# Editing a nanobody against an archaeal lipoate–protein ligase

The target was lipoate–protein ligase from unclassified Candidatus Bathyarchaeota.

Target sequence: MIGTSELKAQGGKLIRVECDVHERSNVVMRLIITGDFFLHPEEAIEELEGSLLMLRAEPEILTSHIQSFFAKEYTLVGAKPEDFVNAILNAISDAKAGKQ

Starting nanobody, numbered sequentially along the chain: QVQLQESGGGLVQPGGSLRLSCAASGSLFRKMAVGWYRQTPGNQRELVATITSLGVTSYADSLKGRFTISRENAENTVYLQMNSLKPEDTAIYYCKYVWLPSRGLVAEYWGQGTQVTVSS

Here is the predicted structure of the unmutated complex.
Amino acid sequence: MIGTSELKAQGGKLIRVECDVHERSNVVMRLIITGDFFLHPEEAIEELEGSLLMLRAEPEILTSHIQSFFAKEYTLVGAKPEDFVNAILNAISDAKAGKQ
Amino acid sequence: QVQLQESGGGLVQPGGSLRLSCAASGSLFRKMAVGWYRQTPGNQRELVATITSLGVTSYADSLKGRFTISRENAENTVYLQMNSLKPEDTAIYYCKYVWLPSRGLVAEYWGQGTQVTVSS
């Protein structure tokens, strides 16, 4: 199940998410985050994306994971961790809403 | 290049236990998420258990409490401990590794499978 989201963060930057959630198992098979926010070091966004692979696509699990990720030493400008949580949850919800 | 080796399948009596192993070659194991799947004839592969690169586990609801997935990064190996086995657990069990070789690209590799047979 493919889902997408696009969100303008409070700092005015764009966050775009595309995801693929496996219908029967409800796990994240792929998730890509793009946008014009600044996240340093450059590897951090790939680390976040990779750490979500095979995670249960449930709001509480995803929220806790993303908040824990951003509690580490990263420099984030133009967005807040909450903006990433909302963008990712919106993409997951979009993927599930396409099921009928 | 990743190569996968499943082992530990076989014939077991109902109520018995088996431990499946899925060993990977290569330096990227620590960045990989792993799933165990099973397949009966005429059916699609069913996800049994997952473990993320950070060690977060999940299980199919019907199997919770009987199966345990774990990983040992020093051995590049993921284990599936199967307890209280039932005839309906008879299937070919596959491991699958999933990772990001680069941004925007997801790679996956399937093992060849190992047969588990629980005699009725």

All structures and outcomes below were predicted by a structural model, and none was verified by measurement.

## 1. L54Y

Binder L54, in CDR2, lay against target S51. The effect of L54Y was to raise predicted affinity, and the candidate became the running best. The tyrosine kept that contact, reached target H65 and F69, and hydrogen-bonded to target E47. Its ring probably bridged helical surfaces that leucine could not span, while its hydroxyl suited the acidic neighbour.

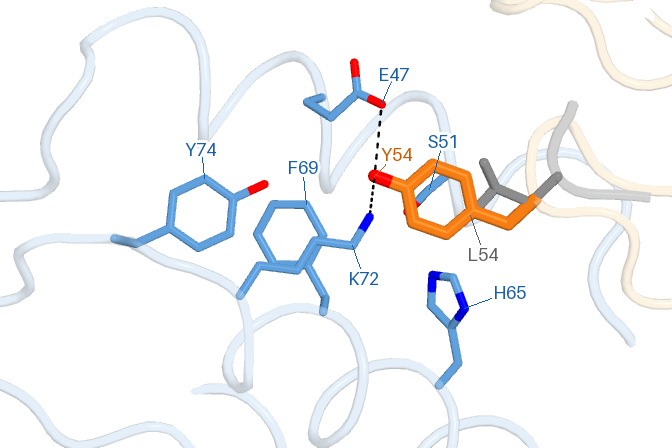
L54Y, with the old side chain in gray, the new one in orange, and target residues including E47, S51, H65 and F69 in blue. In every panel, a dashed line is a polar contact in that particular model; a bond that most other predictions lack is treated as absent in the text.

## 2. A33M, T50Y and W99Y

Binder A33 (CDR1) contacted target L53 and M54, binder T50 (CDR2) touched target M54 and hydrogen-bonded to its backbone, and binder W99 (CDR3) grazed target L53. With A33M, T50Y and W99Y, binding was predicted to be far poorer, and the edits were dropped. No reliable binding arrangement emerged. Two larger side chains may have crowded target M54, although no single edit could be blamed.

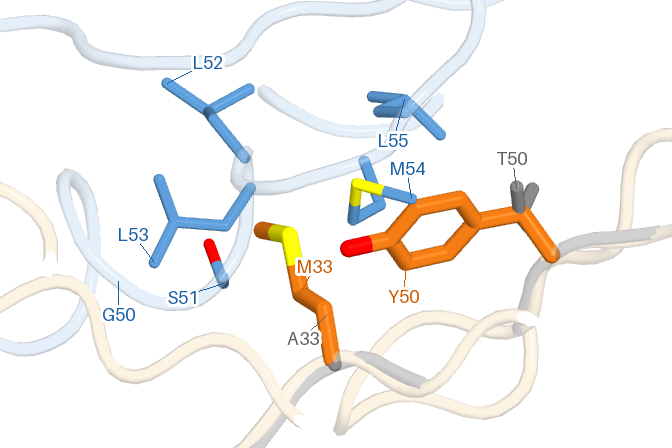
T50Y and A33M, overlaid on the earlier design's pose beside target G50 through L55.

## 3. W99I

W99I replaced a CDR3 tryptophan that only brushed target L53. It seemed to hurt predicted binding and was not kept. Isoleucine made the same marginal contact, so the interface did not explain the loss. The large ring may have helped support the binder's own loop.

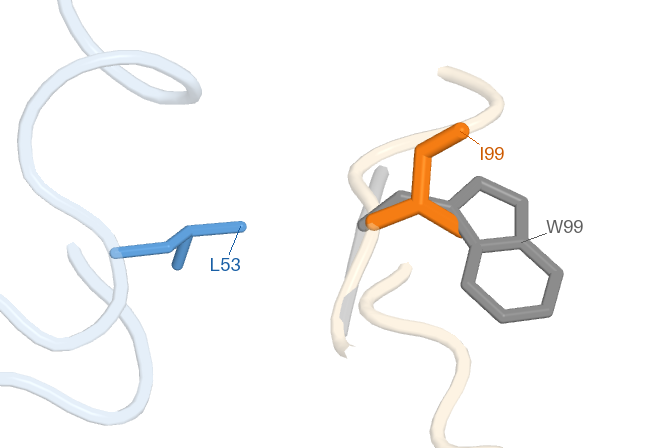
W99I beside target L53.

## 4. G35M

G35M was examined at a CDR1 glycine just within reach of target M54. Modelled binding was greatly diminished, and the running best stood. The new methionine rested against target M54, but binder T50 lost its backbone hydrogen bond to that residue and binder V98 lost target L53. Glycine probably left room that the target needed to seat properly.

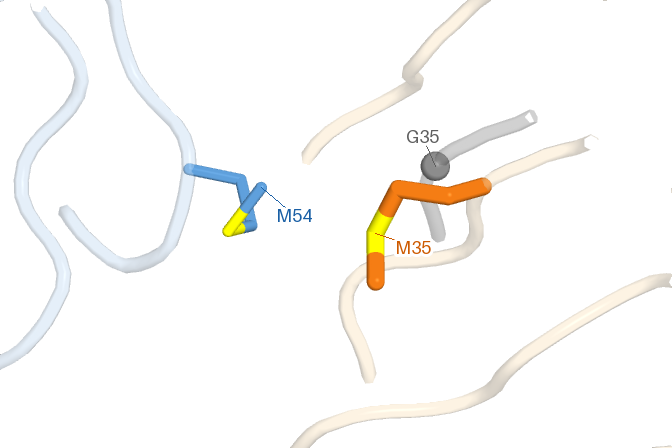
G35M beside target M54.

## 5. L28N, T52S and V56I

Binder L28 had no lasting target contact, while T52 and V56 in CDR2 both touched target L55. Together, L28N, T52S and V56I raised predicted affinity, and all were carried forward. Both CDR2 positions still met target L55, and the longer isoleucine also reached target H65. That added nonpolar coverage was a plausible cause, although the edits were not separated.

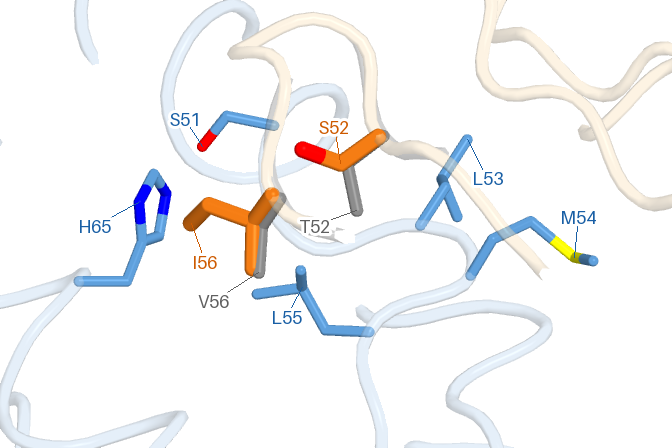
T52S and V56I near target S51, L55 and H65.

## 6. S53N, S58V and S102N

In CDR2, S53 skimmed target G50 and S51, and S58 contacted target R56. In CDR3, S102 lightly touched target E46. If S53N, S58V and S102N were made, binding was expected to be poorer, so the serines stayed. Binder V58 added contact with target L55 as binder S52 lost it. Binder N53 remained peripheral, and N102 had no consistent partner. The valine may simply have displaced a useful contact, but its share of the loss was unresolved.

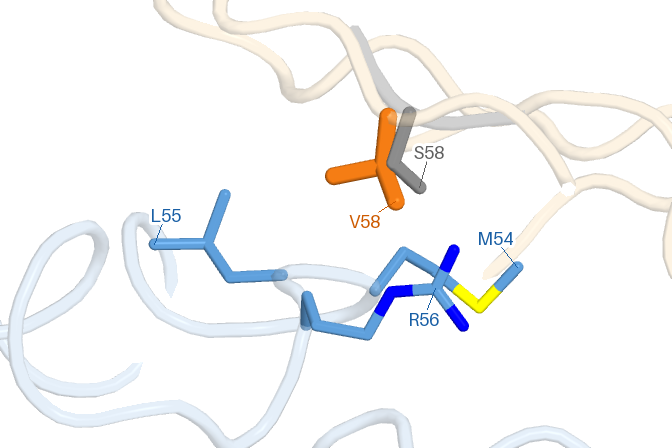
S58V beside target M54, L55 and R56.

## 7. T50I, Y54F and Y59V

These CDR2 positions all made hydrogen bonds: T50 to the backbone of target M54, Y54 to target E47, and Y59, through its backbone, to target R56. T50I, Y54F and Y59V together seemed to hurt predicted binding severely and were discarded. All those bonds disappeared, although binder I50 and F54 still lay against the target. Binder A33 also lost target L53, and framework L47 lost target S25. Nonpolar contact apparently could not replace the polar anchoring.

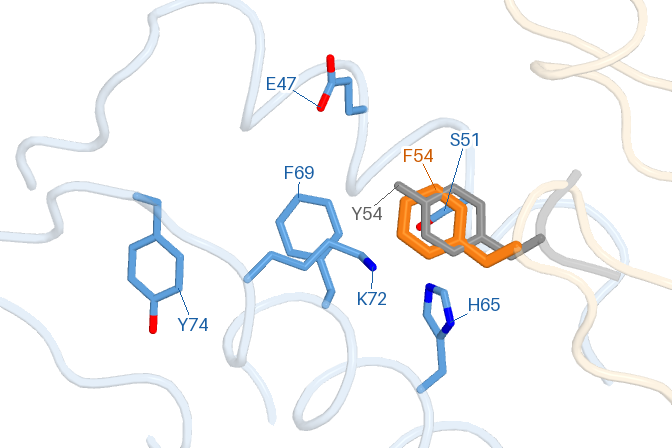
Y54F among target E47, S51, H65, F69 and K72.

## 8. V98L

V98L was examined where CDR3 met target L53 and M54. Computed binding was essentially unaffected, and valine was retained. Leucine exchanged target L53 for M29, and binder K96 gained contact with target M54, while binder Y59 lost its bond to target R56. The gains and losses probably cancelled, suggesting that this hydrophobic patch accepted either aliphatic side chain.

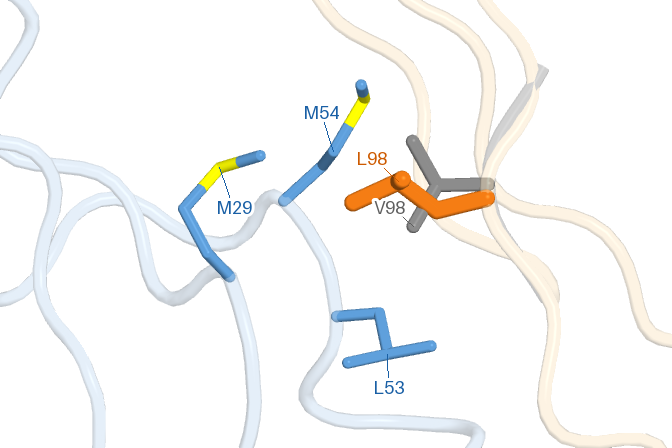
V98L beside target M29, L53 and M54.

## 9. A33S

The methyl group of binder A33 sat against target L53 and M54. A33S lowered predicted affinity and was not adopted. Serine kept target M54 and hydrogen-bonded to the backbone of target L53, a residue that binder V106 now touched. The new bond may not have repaid the cost of taking a hydroxyl out of water and placing it among hydrophobic side chains.

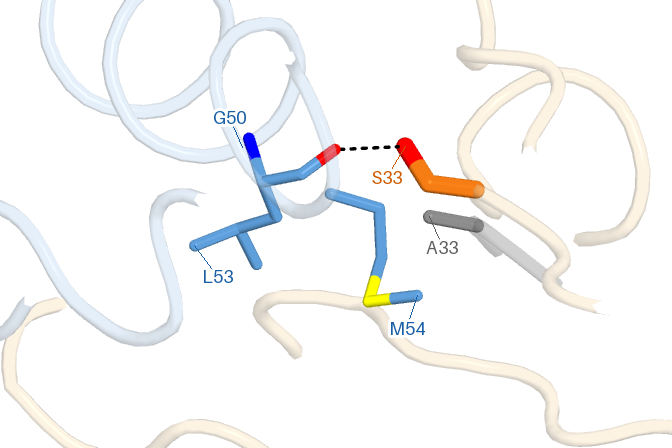
A33S beside target G50, L53 and M54.

## 10. Y54W, K96R and L100F

Binder Y54 bonded to target E47 and contacted target S51, H65 and F69. In CDR3, K96 grazed target M29, and L100 covered target E49, G50 and L53. With Y54W, K96R and L100F, binding was predicted to be poorer, leaving the running best unchanged. Tryptophan reached target S68 and K72 but lost the bond to E47. The other edited residues kept their partners, while binder V98 lost target L53. The added bulk apparently did not offset these losses.

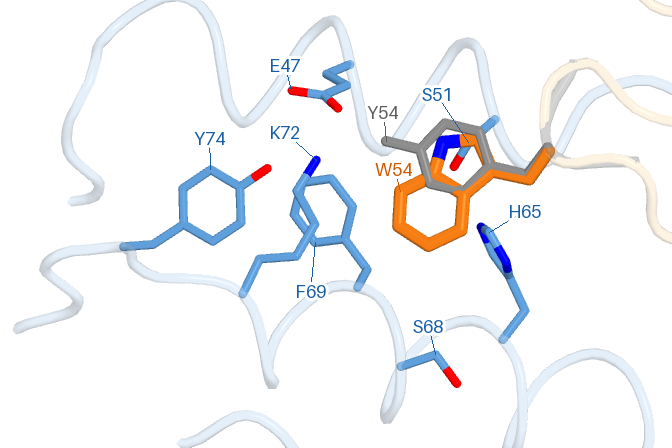
Y54W among target E47, S51, H65, S68, F69 and K72.

## 11. V106Q

Binder V106, in CDR3, leaned on R30 in a target strand. V106Q seemed to hurt modelled binding badly and was set aside. Glutamine kept that contact and added a hydrogen bond to the backbone of target M29, so the contacts did not account for the drop. A compact, branched, nonpolar residue may have held CDR3 in a more suitable shape.

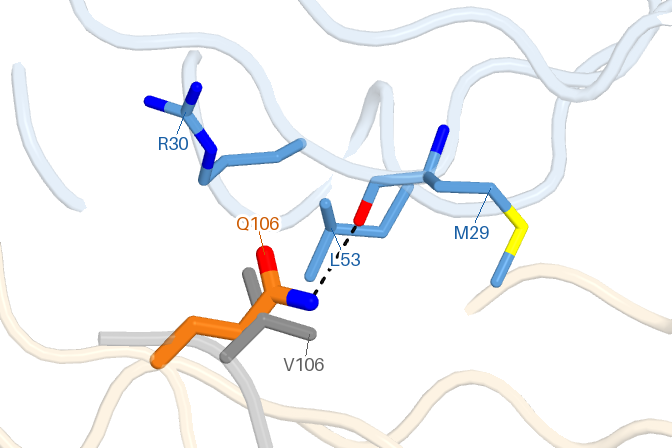
V106Q beside target M29, R30 and L53.

## 12. P101A

P101A was examined at a CDR3 proline with no persistent target contact. Predicted binding was enhanced, and the candidate became the running best. Alanine likewise stayed clear of the target, but binder V106 gained contact with target L53. Removing proline's backbone constraint possibly let the loop settle more closely.

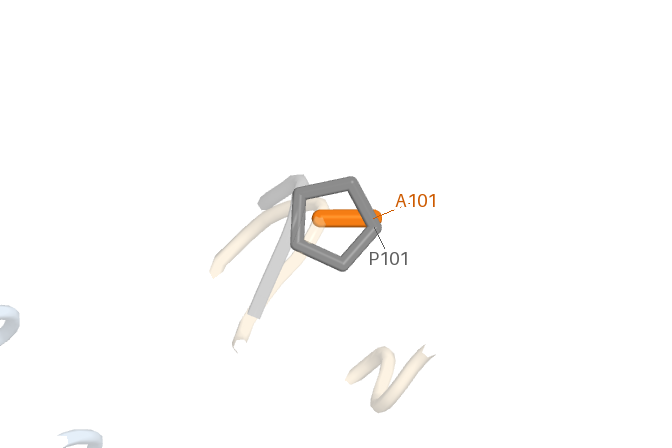
P101A, with no target residue near enough to be drawn.

## 13. A33Q

A33Q lengthened the CDR1 side chain facing target L53 and M54. With this edit, binding was expected to be poorer, and alanine stayed. Glutamine hydrogen-bonded to the backbone of target G50, and new contacts formed elsewhere. However, binder T50 lost its hold on target M54 entirely, and framework L47 lost target V27. Accommodating a longer, polar residue probably shifted the binder away from better interactions.

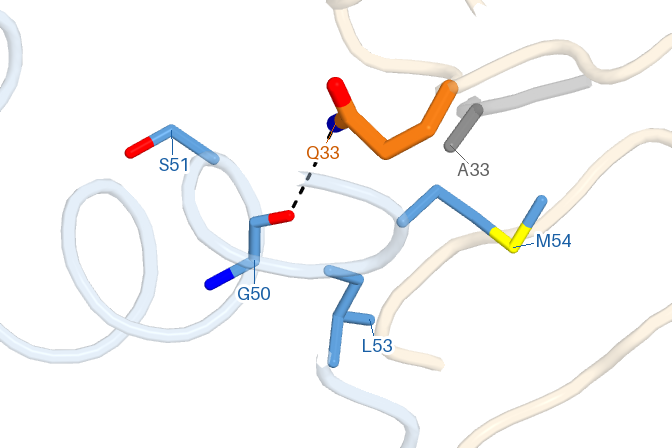
A33Q beside target G50, S51, L53 and M54.

## 14. T50S

Binder T50 rested on target M54 and hydrogen-bonded to its backbone. T50S seemed about neutral for predicted binding, so threonine remained. Serine preserved both interactions, while binder L47 gained target M54 and binder D61 formed a salt bridge with target R56. The hydroxyl therefore appeared to matter more than threonine's methyl group.

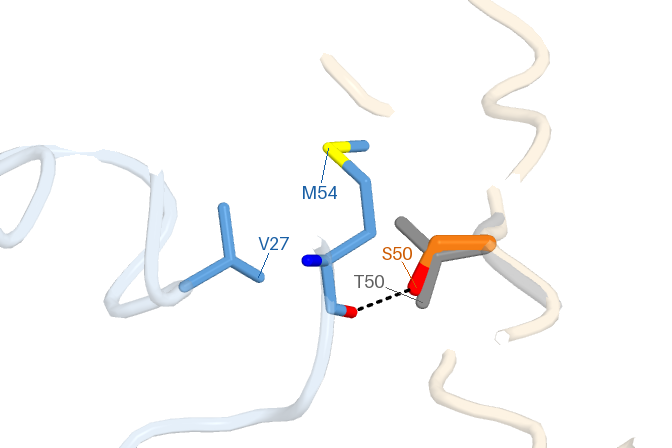
T50S beside target V27 and M54.

## 15. I56T

Binder I56, in CDR2, spanned target L55 and H65. When I56T was examined, computed binding was diminished, and the edit was dropped. Threonine kept target L55 but lost H65, and a new salt bridge between binder D61 and target R56 did not compensate. This supported the inference from candidate 5 that a longer hydrophobic side chain suited this position.

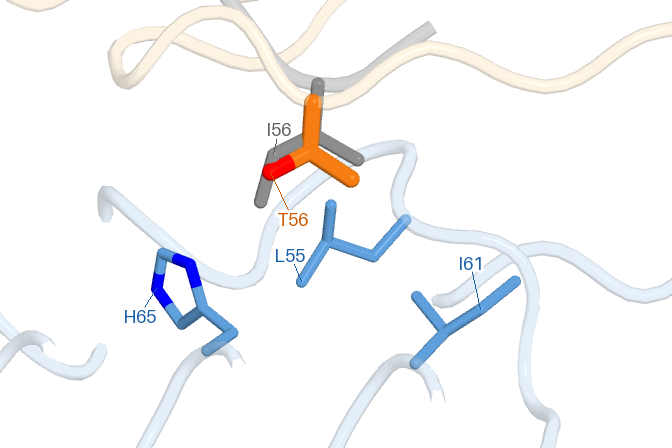
I56T beside target L55, I61 and H65.

## 16. Y54D

In the running best, binder Y54 hydrogen-bonded to target E47 and K72 and lay against target S51, H65 and F69. Y54D lowered predicted affinity and was not carried forward. Aspartate lost the bonds and only brushed target S51, H65 and K72. It was probably too short to fill the site, and its charge may have been unfavorable near target E47.

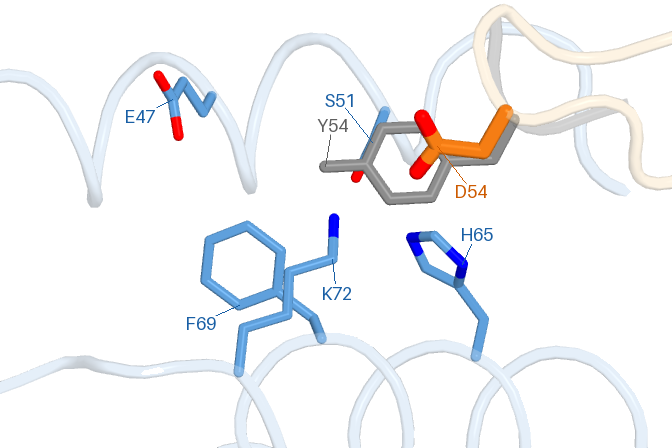
Y54D among target E47, S51, H65, F69 and K72.

## 17. T50I, L100M and G104A

Binder T50 bonded to the backbone of target M54. In CDR3, L100 contacted target E46, E49, G50 and L53, and G104 skimmed target R30 and I32. If T50I, L100M and G104A were made, binding was expected to be far poorer, so none was kept. Isoleucine lost the backbone bond, methionine lost target E46, and alanine grazed only target R30. Binder L47 also left target S25 and V27, and binder V98 left target L53. T50I was a likely contributor, given candidate 7, but was never tested alone.

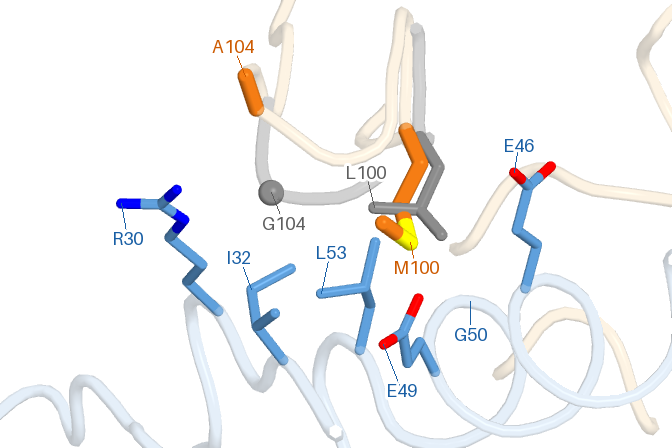
L100M and G104A near target R30, I32, E46, E49, G50 and L53.

## 18. S52R, S53V and V106I

Binder S52 contacted target L55, binder S53 lay at the edge of target G50 and S51, and binder V106 touched target R30 and L53. S52R, S53V and V106I seemed to hurt predicted binding greatly and were discarded. The binder could not be placed with confidence, so no contacts could explain the loss. Arginine may have been too large for its site, though either other edit could have contributed.

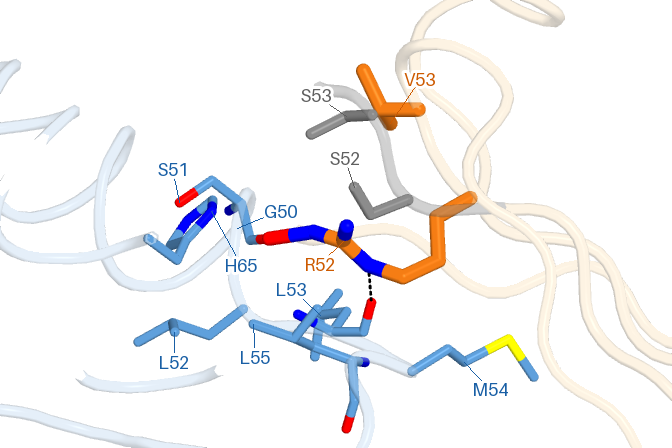
S52R and S53V near target G50, S51, L55 and H65.

## 19. A33W

A33W was examined at the CDR1 alanine adjoining target L53 and M54. Modelled binding was sharply diminished, and alanine was retained. No dependable complex was obtained. Together with the serine and glutamine results, this suggested a tight hydrophobic site with little room beyond a methyl group.

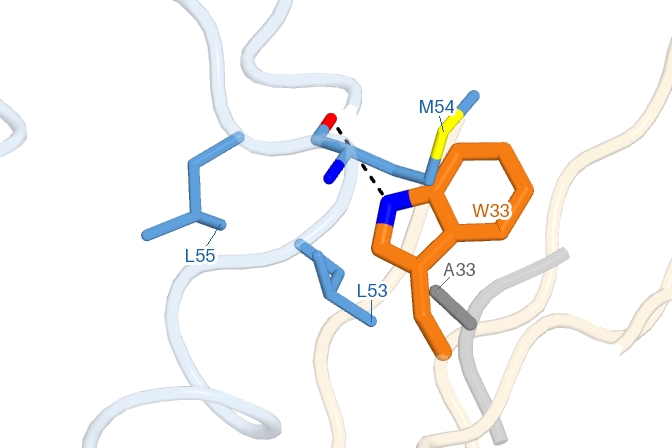
A33W beside target L53, M54 and L55.

## The final design and the target's preferences

Candidate 12 was the overall best, carrying L28N, T52S, Y54 from the L54Y edit, V56I and P101A. It was predicted to bind far better than the starting nanobody, and its interface was modelled with confidence.

Final sequence: QVQLQESGGGLVQPGGSLRLSCAASGSNFRKMAVGWYRQTPGNQRELVATISSYGITSYADSLKGRFTISRENAENTVYLQMNSLKPEDTAIYYCKYVWLASRGLVAEYWGQGTQVTVSS

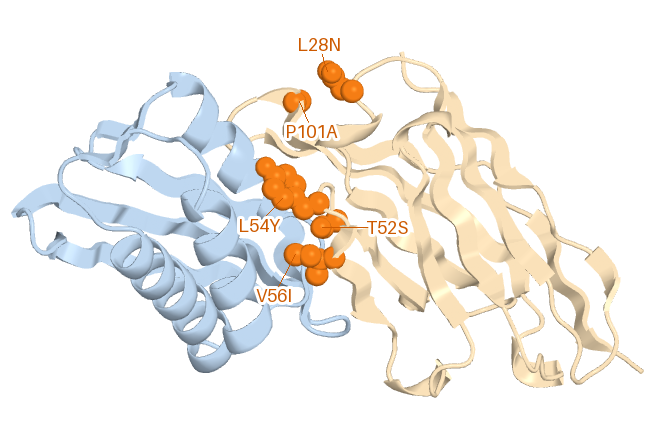
The final complex, with the target in pale blue, the binder in pale orange, and side chains that differ from the start as orange spheres.

The predictions favored a binder fitted closely around the target's hydrophobic L53–M54–L55 loop. On the binder, this meant alanine at 33, glycine at 35, a small hydroxyl side chain at 50, serine at 52, and valine or leucine at 98. Against the neighbouring helices, they favored isoleucine at binder position 56 and tyrosine at 54, which combined aromatic contact with hydrogen bonds to target E47 and K72.

In CDR3, the predictions favored keeping W99 and V106 and using alanine over proline at 101. Binder L100 covered the target helix around E49, and binder R103 formed a salt bridge with that glutamate and bonded to the backbone of target I33. Binder R45, L47 and Y59 extended the interface to target R24, S25, V27 and R56. These last five binder positions were never edited alone, so their importance was inferred from contacts.

The predictions disfavored bulk at binder positions 33 and 35, polar replacements at 33, 56 and 106, and candidates lacking the hydroxyl at 50 or 54. An added hydrogen bond did not by itself improve predicted binding when it came at the expense of a small hydrophobic side chain.